Interviewer: The starting design is a nanobody against an outer membrane lipoprotein-sorting protein from Simiduia.

Target: MATRMLFAALALVAAPTFASGLSQSEARALCDTQVSERQADQSDFKFRRNSMSDYRRGVYTFMYNYRAQSAGDTVSRKVKCVIEKDGGAIQTLEVEAGRWNF

Starting nanobody: EVQLVESGGGLVQPGGSLRLSCTTSTSSLRIFLMGWYRQAPGKQRELVASIFSNGQTRYADSMKGRFTISRDNARNTVFLEMNNLTTEDTAVYYCNALLDDRDDEYSNYWGQGTQVTVSS

How does it sit?

Designer: All structures and changes in binding here are computed estimates, not measurements. Numbering is sequential along each chain. The binder's CDR1, CDR2 and framework Tyr37 and Trp110 lie along a target helix spanning Ser25 to Glu37. Its acidic CDR3 follows the target loop from Phe45 to Arg49, making salt bridges and backbone hydrogen bonds.

Interviewer: How does Arg58Asn, in CDR2, look for binding?

Designer: Unremarkable, with predicted binding about unchanged. Arginine rests against target Leu30, while asparagine only grazes Leu30 and Gly87, so that contact seems dispensable. The starting sequence remains our working design.

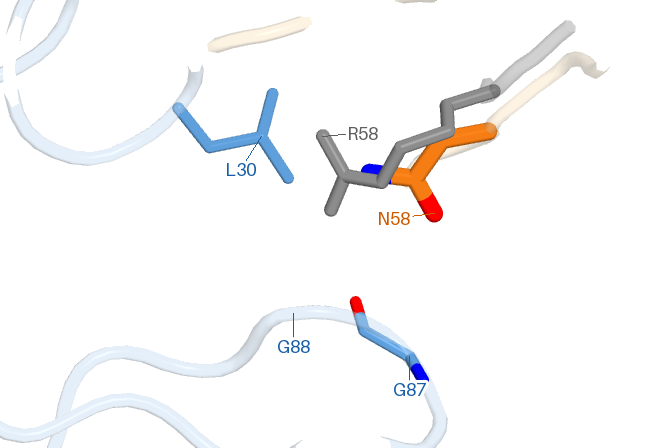
Arg58Asn near target Leu30 and Gly87, with the old side chain gray, the new one orange and target residues blue. Each close-up shows one of several predicted models, with close polar atoms joined by dashes; the text counts only contacts that most of the models share.

Interviewer: Does Tyr106Ile, in CDR3, improve the fit?

Designer: No, predicted binding worsens, so we drop it. Tyrosine lies against target Arg49 and pairs its backbone with Phe47. The variant has no reliable placement; perhaps branching so near the backbone disturbs that pairing.

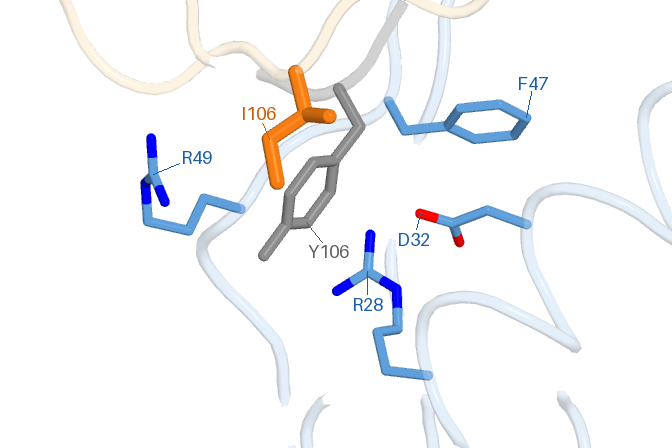
Tyr106Ile with target Phe47 and Arg49.

Interviewer: Is Phe52Ile, in CDR2, an improvement?

Designer: No, a predicted regression, and phenylalanine stays. Its ring covers target Glu26 and Leu30. Isoleucine leaves the binding position uncertain, suggesting that hydrophobicity alone is insufficient here.

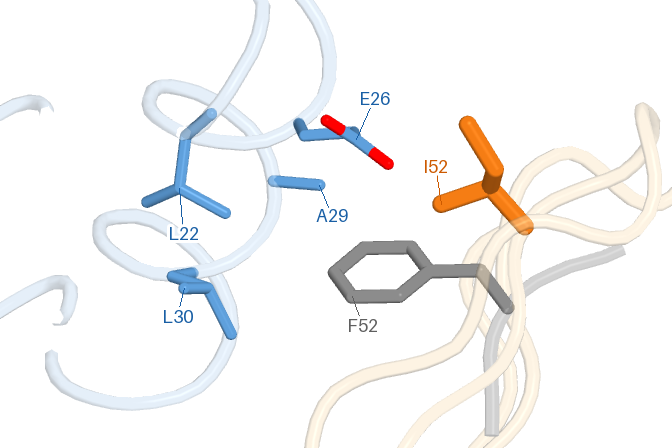
Phe52Ile with target Glu26 and Leu30.

Interviewer: True or false: Glu105Pro, in CDR3, weakens binding.

Designer: True, as modelled, so it is discarded. Glutamate forms salt bridges with target Arg48 and Arg67, touches Phe47 and hydrogen-bonds through its backbone to Arg49. The variant cannot be placed dependably. Proline removes the charge and constrains the backbone, and either could matter.

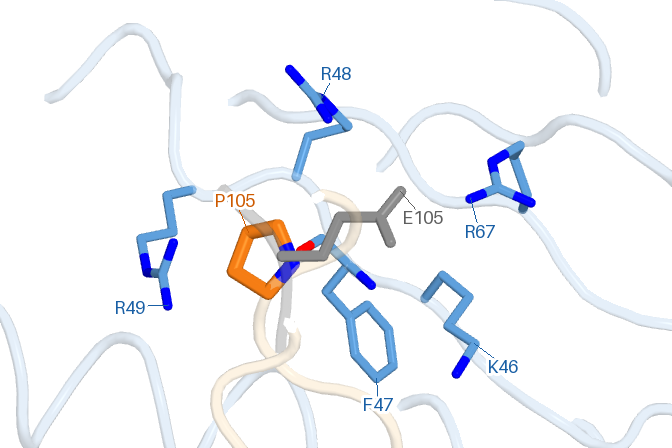
Glu105Pro, laid onto the earlier design's pose, with target Arg48, Arg49 and Arg67.

Interviewer: What's the likely effect of Leu33Glu in CDR1 together with Leu98Trp in CDR3?

Designer: Likely a loss in binding, so both leucines remain. Both touch target Ala29, and Leu98 also reaches Asp32 and Phe47. No trustworthy arrangement emerges for the variant. Burying a charge against alanine could be costly, but this step cannot separate the edits.

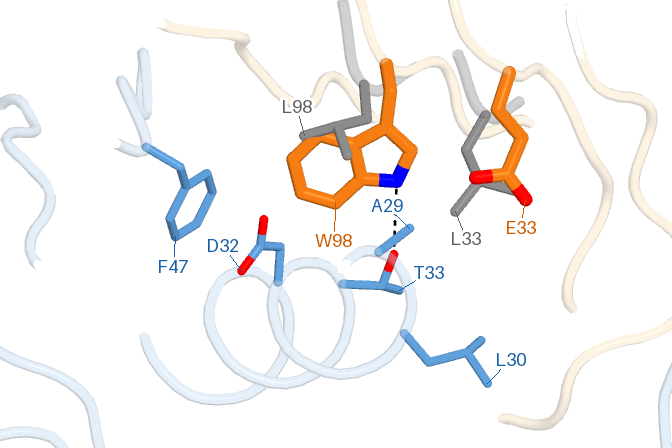
Leu33Glu and Leu98Trp with target Ala29, Asp32 and Phe47.

Interviewer: How does Asp100Leu, in CDR3, compare with the working design?

Designer: It is predicted to bind more weakly, and we leave it behind. Aspartate forms a salt bridge with target Arg49, which leucine cannot. But the variant's position is unresolved, so the cause remains open.

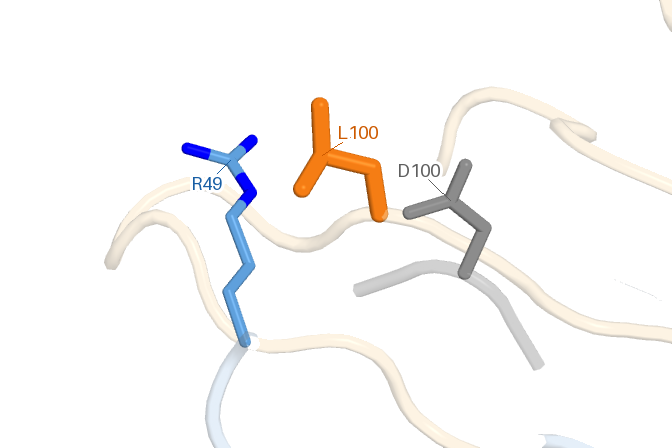
Asp100Leu with target Arg49.

Interviewer: How does Phe52Trp look?

Designer: Poor; computed binding deteriorates, and we keep phenylalanine. The variant has no convincing placement. Tryptophan is still aromatic, but may be too bulky for the space over target Glu26 and Leu30.

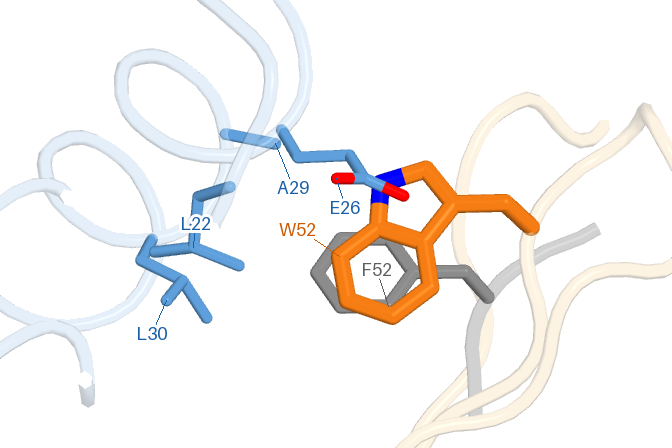
Phe52Trp with target Glu26 and Leu30.

Interviewer: Do Tyr106Arg and Asn108Ser, both in CDR3, improve complementarity?

Designer: Yes, predicted binding improves greatly, and this becomes the working design. Arg106 keeps the backbone pairing with target Phe47 but gives up tyrosine's contact with Arg49. Ser108 keeps the hydrogen bond to target Ser36, shedding asparagine's contact with Phe47 and backbone bond to Phae45. These losses don't explain the gain, and neither edit can take sole credit.

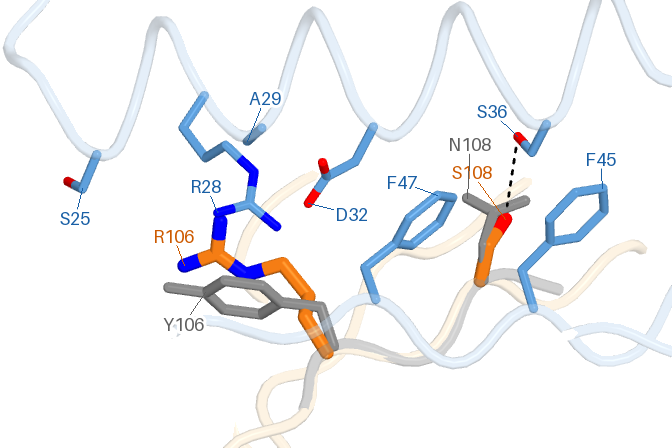
Tyr106Arg and Asn108Ser with target Ser36, Phe45 and Phe47.

Interviewer: Does Gln56Arg, in CDR2, represent an improvement?

Designer: Yes, a predicted improvement, which we carry forward. Glutamine only brushes target Leu22 and Glu26. Arginine, longer and positively charged, forms a salt bridge with Glu26, the probable source of the gain.

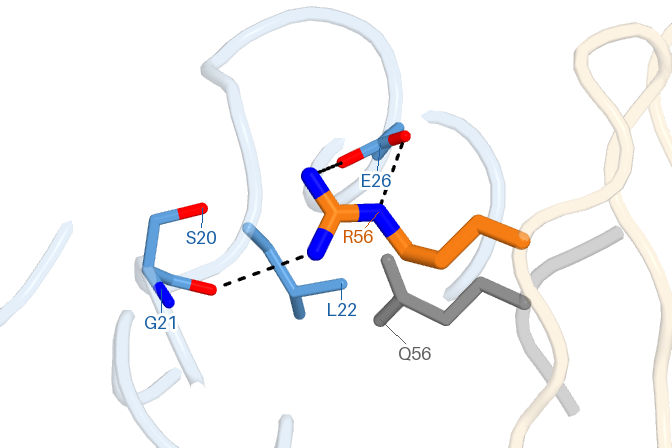
Gln56Arg with target Leu22 and Glu26.

Interviewer: True or false: Leu98Trp on its own binds less tightly.

Designer: False; modelled binding is roughly equal, so leucine stays. Tryptophan retains target Asp32 and Phe47 and trades Ala29 for Thr33 and Ser36. Binder Tyr37 gains a hydrogen bond to target Glu37, but CDR1 loses contacts along the helix, so the changes may cancel. This casts suspicion on Leu33Glu in the earlier pair, although the surrounding design has since changed.

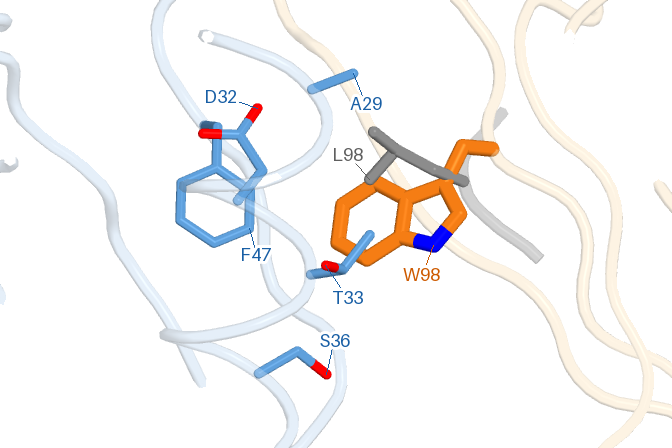
Leu98Trp with target Ala29, Asp32, Thr33, Ser36 and Phe47.

Interviewer: What's the likely effect of Arg58Val?

Designer: Likely a gain in binding, and valine joins the working design. Arginine here touches target Leu30 and hydrogen-bonds to the Gly87 backbone; valine merely skims both. Farther away, binder Arg106 gains a hydrogen bond to target Ser25. Since asparagine was neutral, shortening alone seems insufficient, and the local contacts don't explain the benefit.

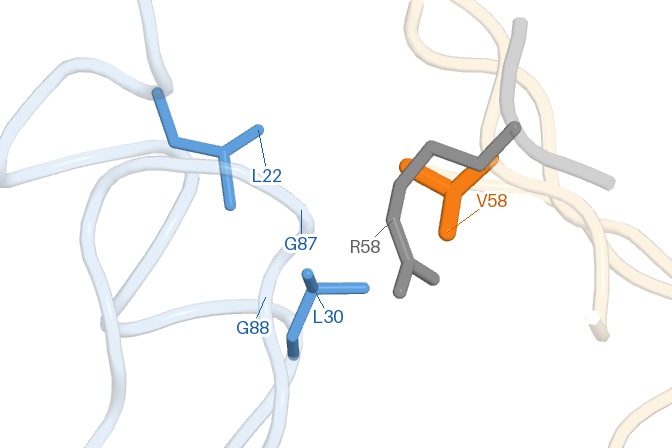
Arg58Val with target Leu30 and Gly87.

Interviewer: Describe how Phe52Val binds by comparison.

Designer: Far more weakly in the prediction, so it is rejected. Phenylalanine now spans target Leu22, Glu26 and Leu30, whereas valine reaches only Glu26. Binder Asn54 also loses its hydrogen bond to Glu26, and Leu33 and Leu98 lose contacts. With isoleucine and tryptophan also worse, this spot appears to need phenylalanine's size and shape.

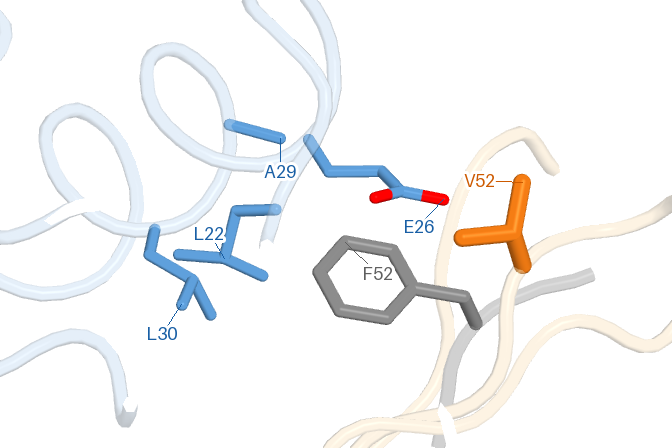
Phe52Val with target Leu22, Glu26 and Leu30.

Interviewer: How does Ser108Tyr look?

Designer: Very poor; predicted binding falls sharply, and serine stays. Tyrosine presses against target Thr33 and Ser36 in place of serine's hydrogen bond to Ser36. Binder Tyr37 loses target Thr33, and Arg106 loses its bond to target Ser25. The large ring probably crowds the helix and shifts the interface.

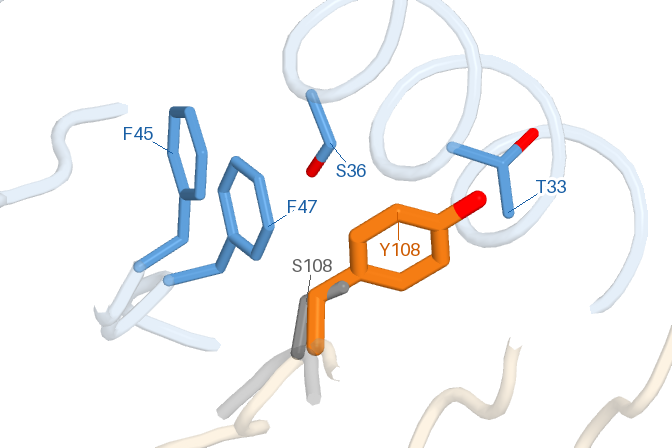
Ser108Tyr with target Thr33 and Ser36.

Interviewer: Does Asp100Val improve the interface?

Designer: Yes, computed binding improves, and we adopt it. That is despite losing the salt bridge to target Arg49, with valine making no lasting contact. CDR3 contacts rearrange: binder Glu105 gains target Lys46 but loses Phe47 and Arg67, while binder Arg106 settles against Phe47. Leucine did worse on the starting design, so removing the charge is no general recipe. Valine may suit the loop's shape, but the contacts don't settle it.

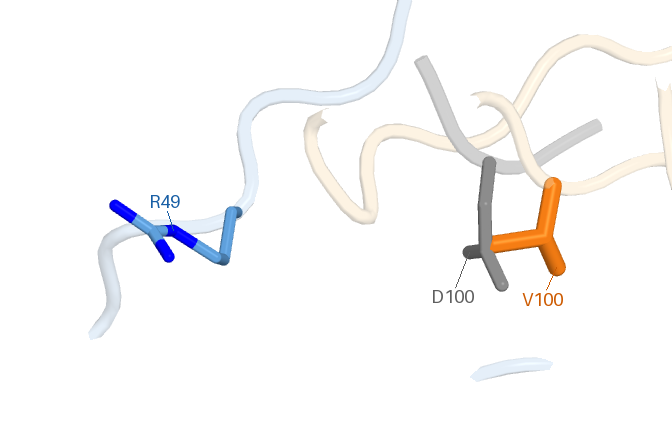
Asp100Val with target Arg49.

Interviewer: Is Arg56Tyr an improvement?

Designer: No, a predicted regression, so we retain arginine. It has a salt bridge with target Glu26, a hydrogen bond to the Gly21 backbone and contact with Leu22. Tyrosine keeps only Leu22, and the lost polar interactions probably account for the decline.

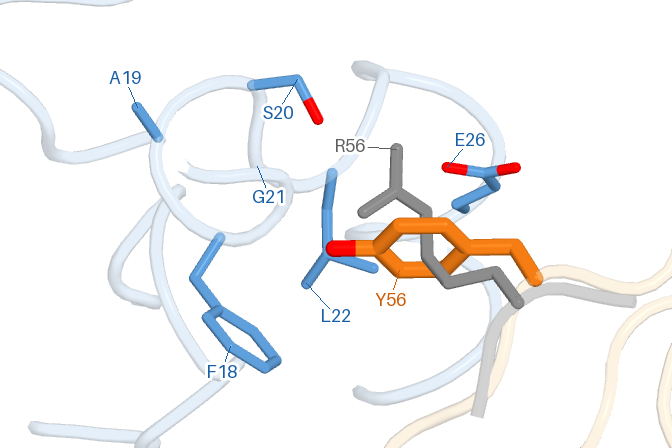
Arg56Tyr with target Gly21, Leu22 and Glu26.

Interviewer: True or false: Phe32Tyr in CDR1, combined with Ser108Ala, weakens binding.

Designer: False; predicted binding is about level, and neither edit is kept. Tyr32 preserves the ring's contact with target Glu26 and Ala29 and adds a hydrogen bond to Ser25. Ala108 loses the bond to target Ser36 and sits only loosely beside it. The edits may offset each other, or both may matter little.

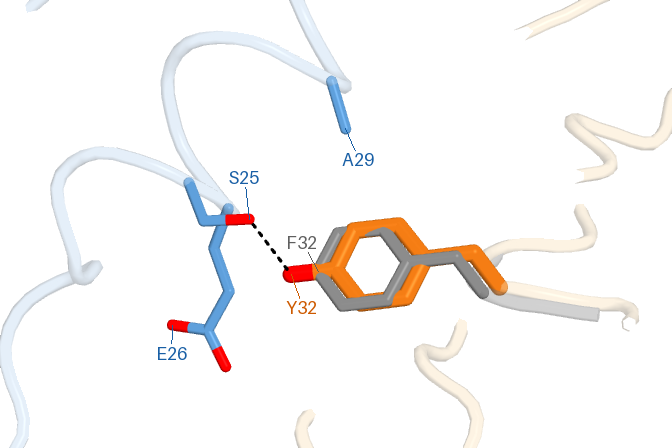
Phe32Tyr with target Ser25, Glu26 and Ala29.

Interviewer: What's the likely effect of Arg56Phe?

Designer: Likely a large loss in binding, so the working design stands. Like tyrosine, phenylalanine touches target Leu22 but forfeits the bonds to Glu26 and Gly21. That again points to a preference for positive charge, though the contacts don't explain the steeper drop.

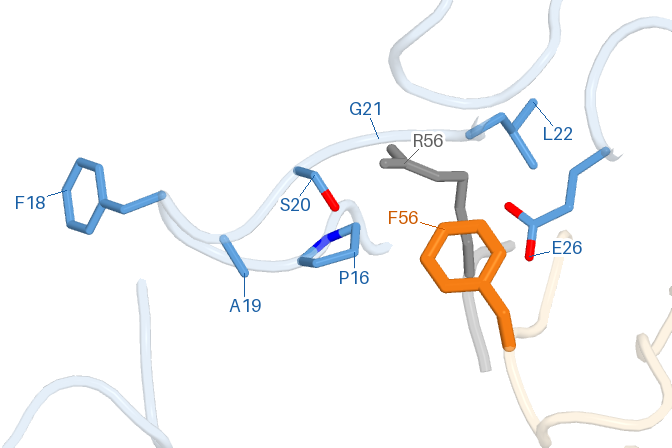
Arg56Phe with target Gly21, Leu22 and Glu26.

Interviewer: How does Leu98Asn compare?

Designer: It binds more weakly, as modelled, and is set aside. Asparagine hydrogen-bonds to target Thr33 and the Ala29 backbone, but abandons leucine's contacts with Asp32 and Phe47. Binder Asp101 also loses its salt bridge to target Lys46. Since tryptophan was tolerated, nonpolar bulk seems more useful here than hydrogen bonds.

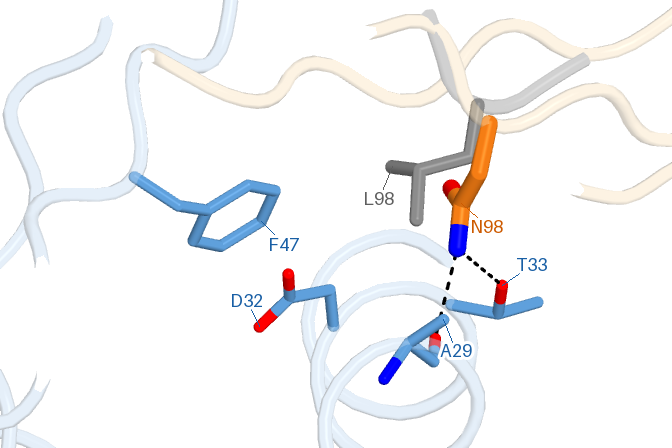
Leu98Asn with target Ala29, Asp32, Thr33 and Phe47.

Interviewer: Which design comes out best overall?

Designer: The one carrying Gln56Arg, Arg58Val, Asp100Val, Tyr106Arg and Asn108Ser. It is predicted to bind far better than the start, with a confidently modelled interface.

Final nanobody: EVQLVESGGGLVQPGGSLRLSCTTSTSSLRIFLMGWYRQAPGKQRELVASIFSNGRTVYADSMKGRFTISRDNARNTVFLEMNNLTTEDTAVYYCNALLVDRDDERSSYWGQGTQVTVSS

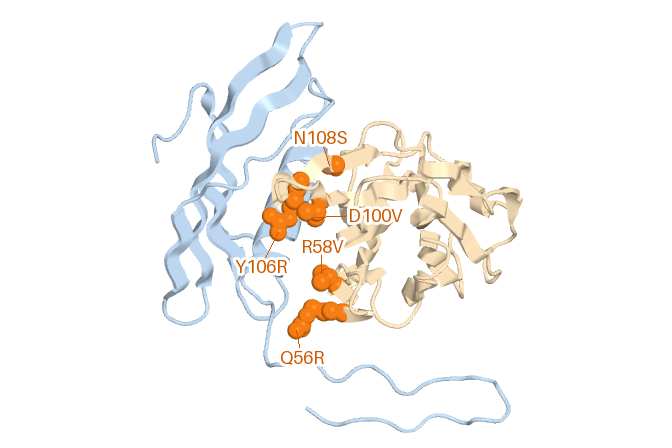
The whole final complex, with the target pale blue, the binder pale orange and side chains that differ from the start as orange spheres.

Interviewer: What does this target want from a binder?

Designer: Along the target helix, the predictions favor phenylalanine at binder position 52, covering Leu22, Glu26 and Leu30, and arginine at 56, pairing with Glu26. They favor nonpolar bulk at 98, between the helix and target Phe47, and probably leucine at 33. Position 108 appears to want a small residue beside target Ser36; serine does best in combination with Arg106, whose backbone pairs with target Phe47.

Along the basic target loop, the best design retains binder Asp101 against Lys46 and Glu105 against Arg48, though Asp101 itself is untested. Valine is favored at binder positions 58 and 100, despite little direct contact.

The predictions argue against resizing the side chain at 52, aromatics at 56, asparagine at 98, leucine at 100, proline at 105, isoleucine at 106 and a bulky ring at 108.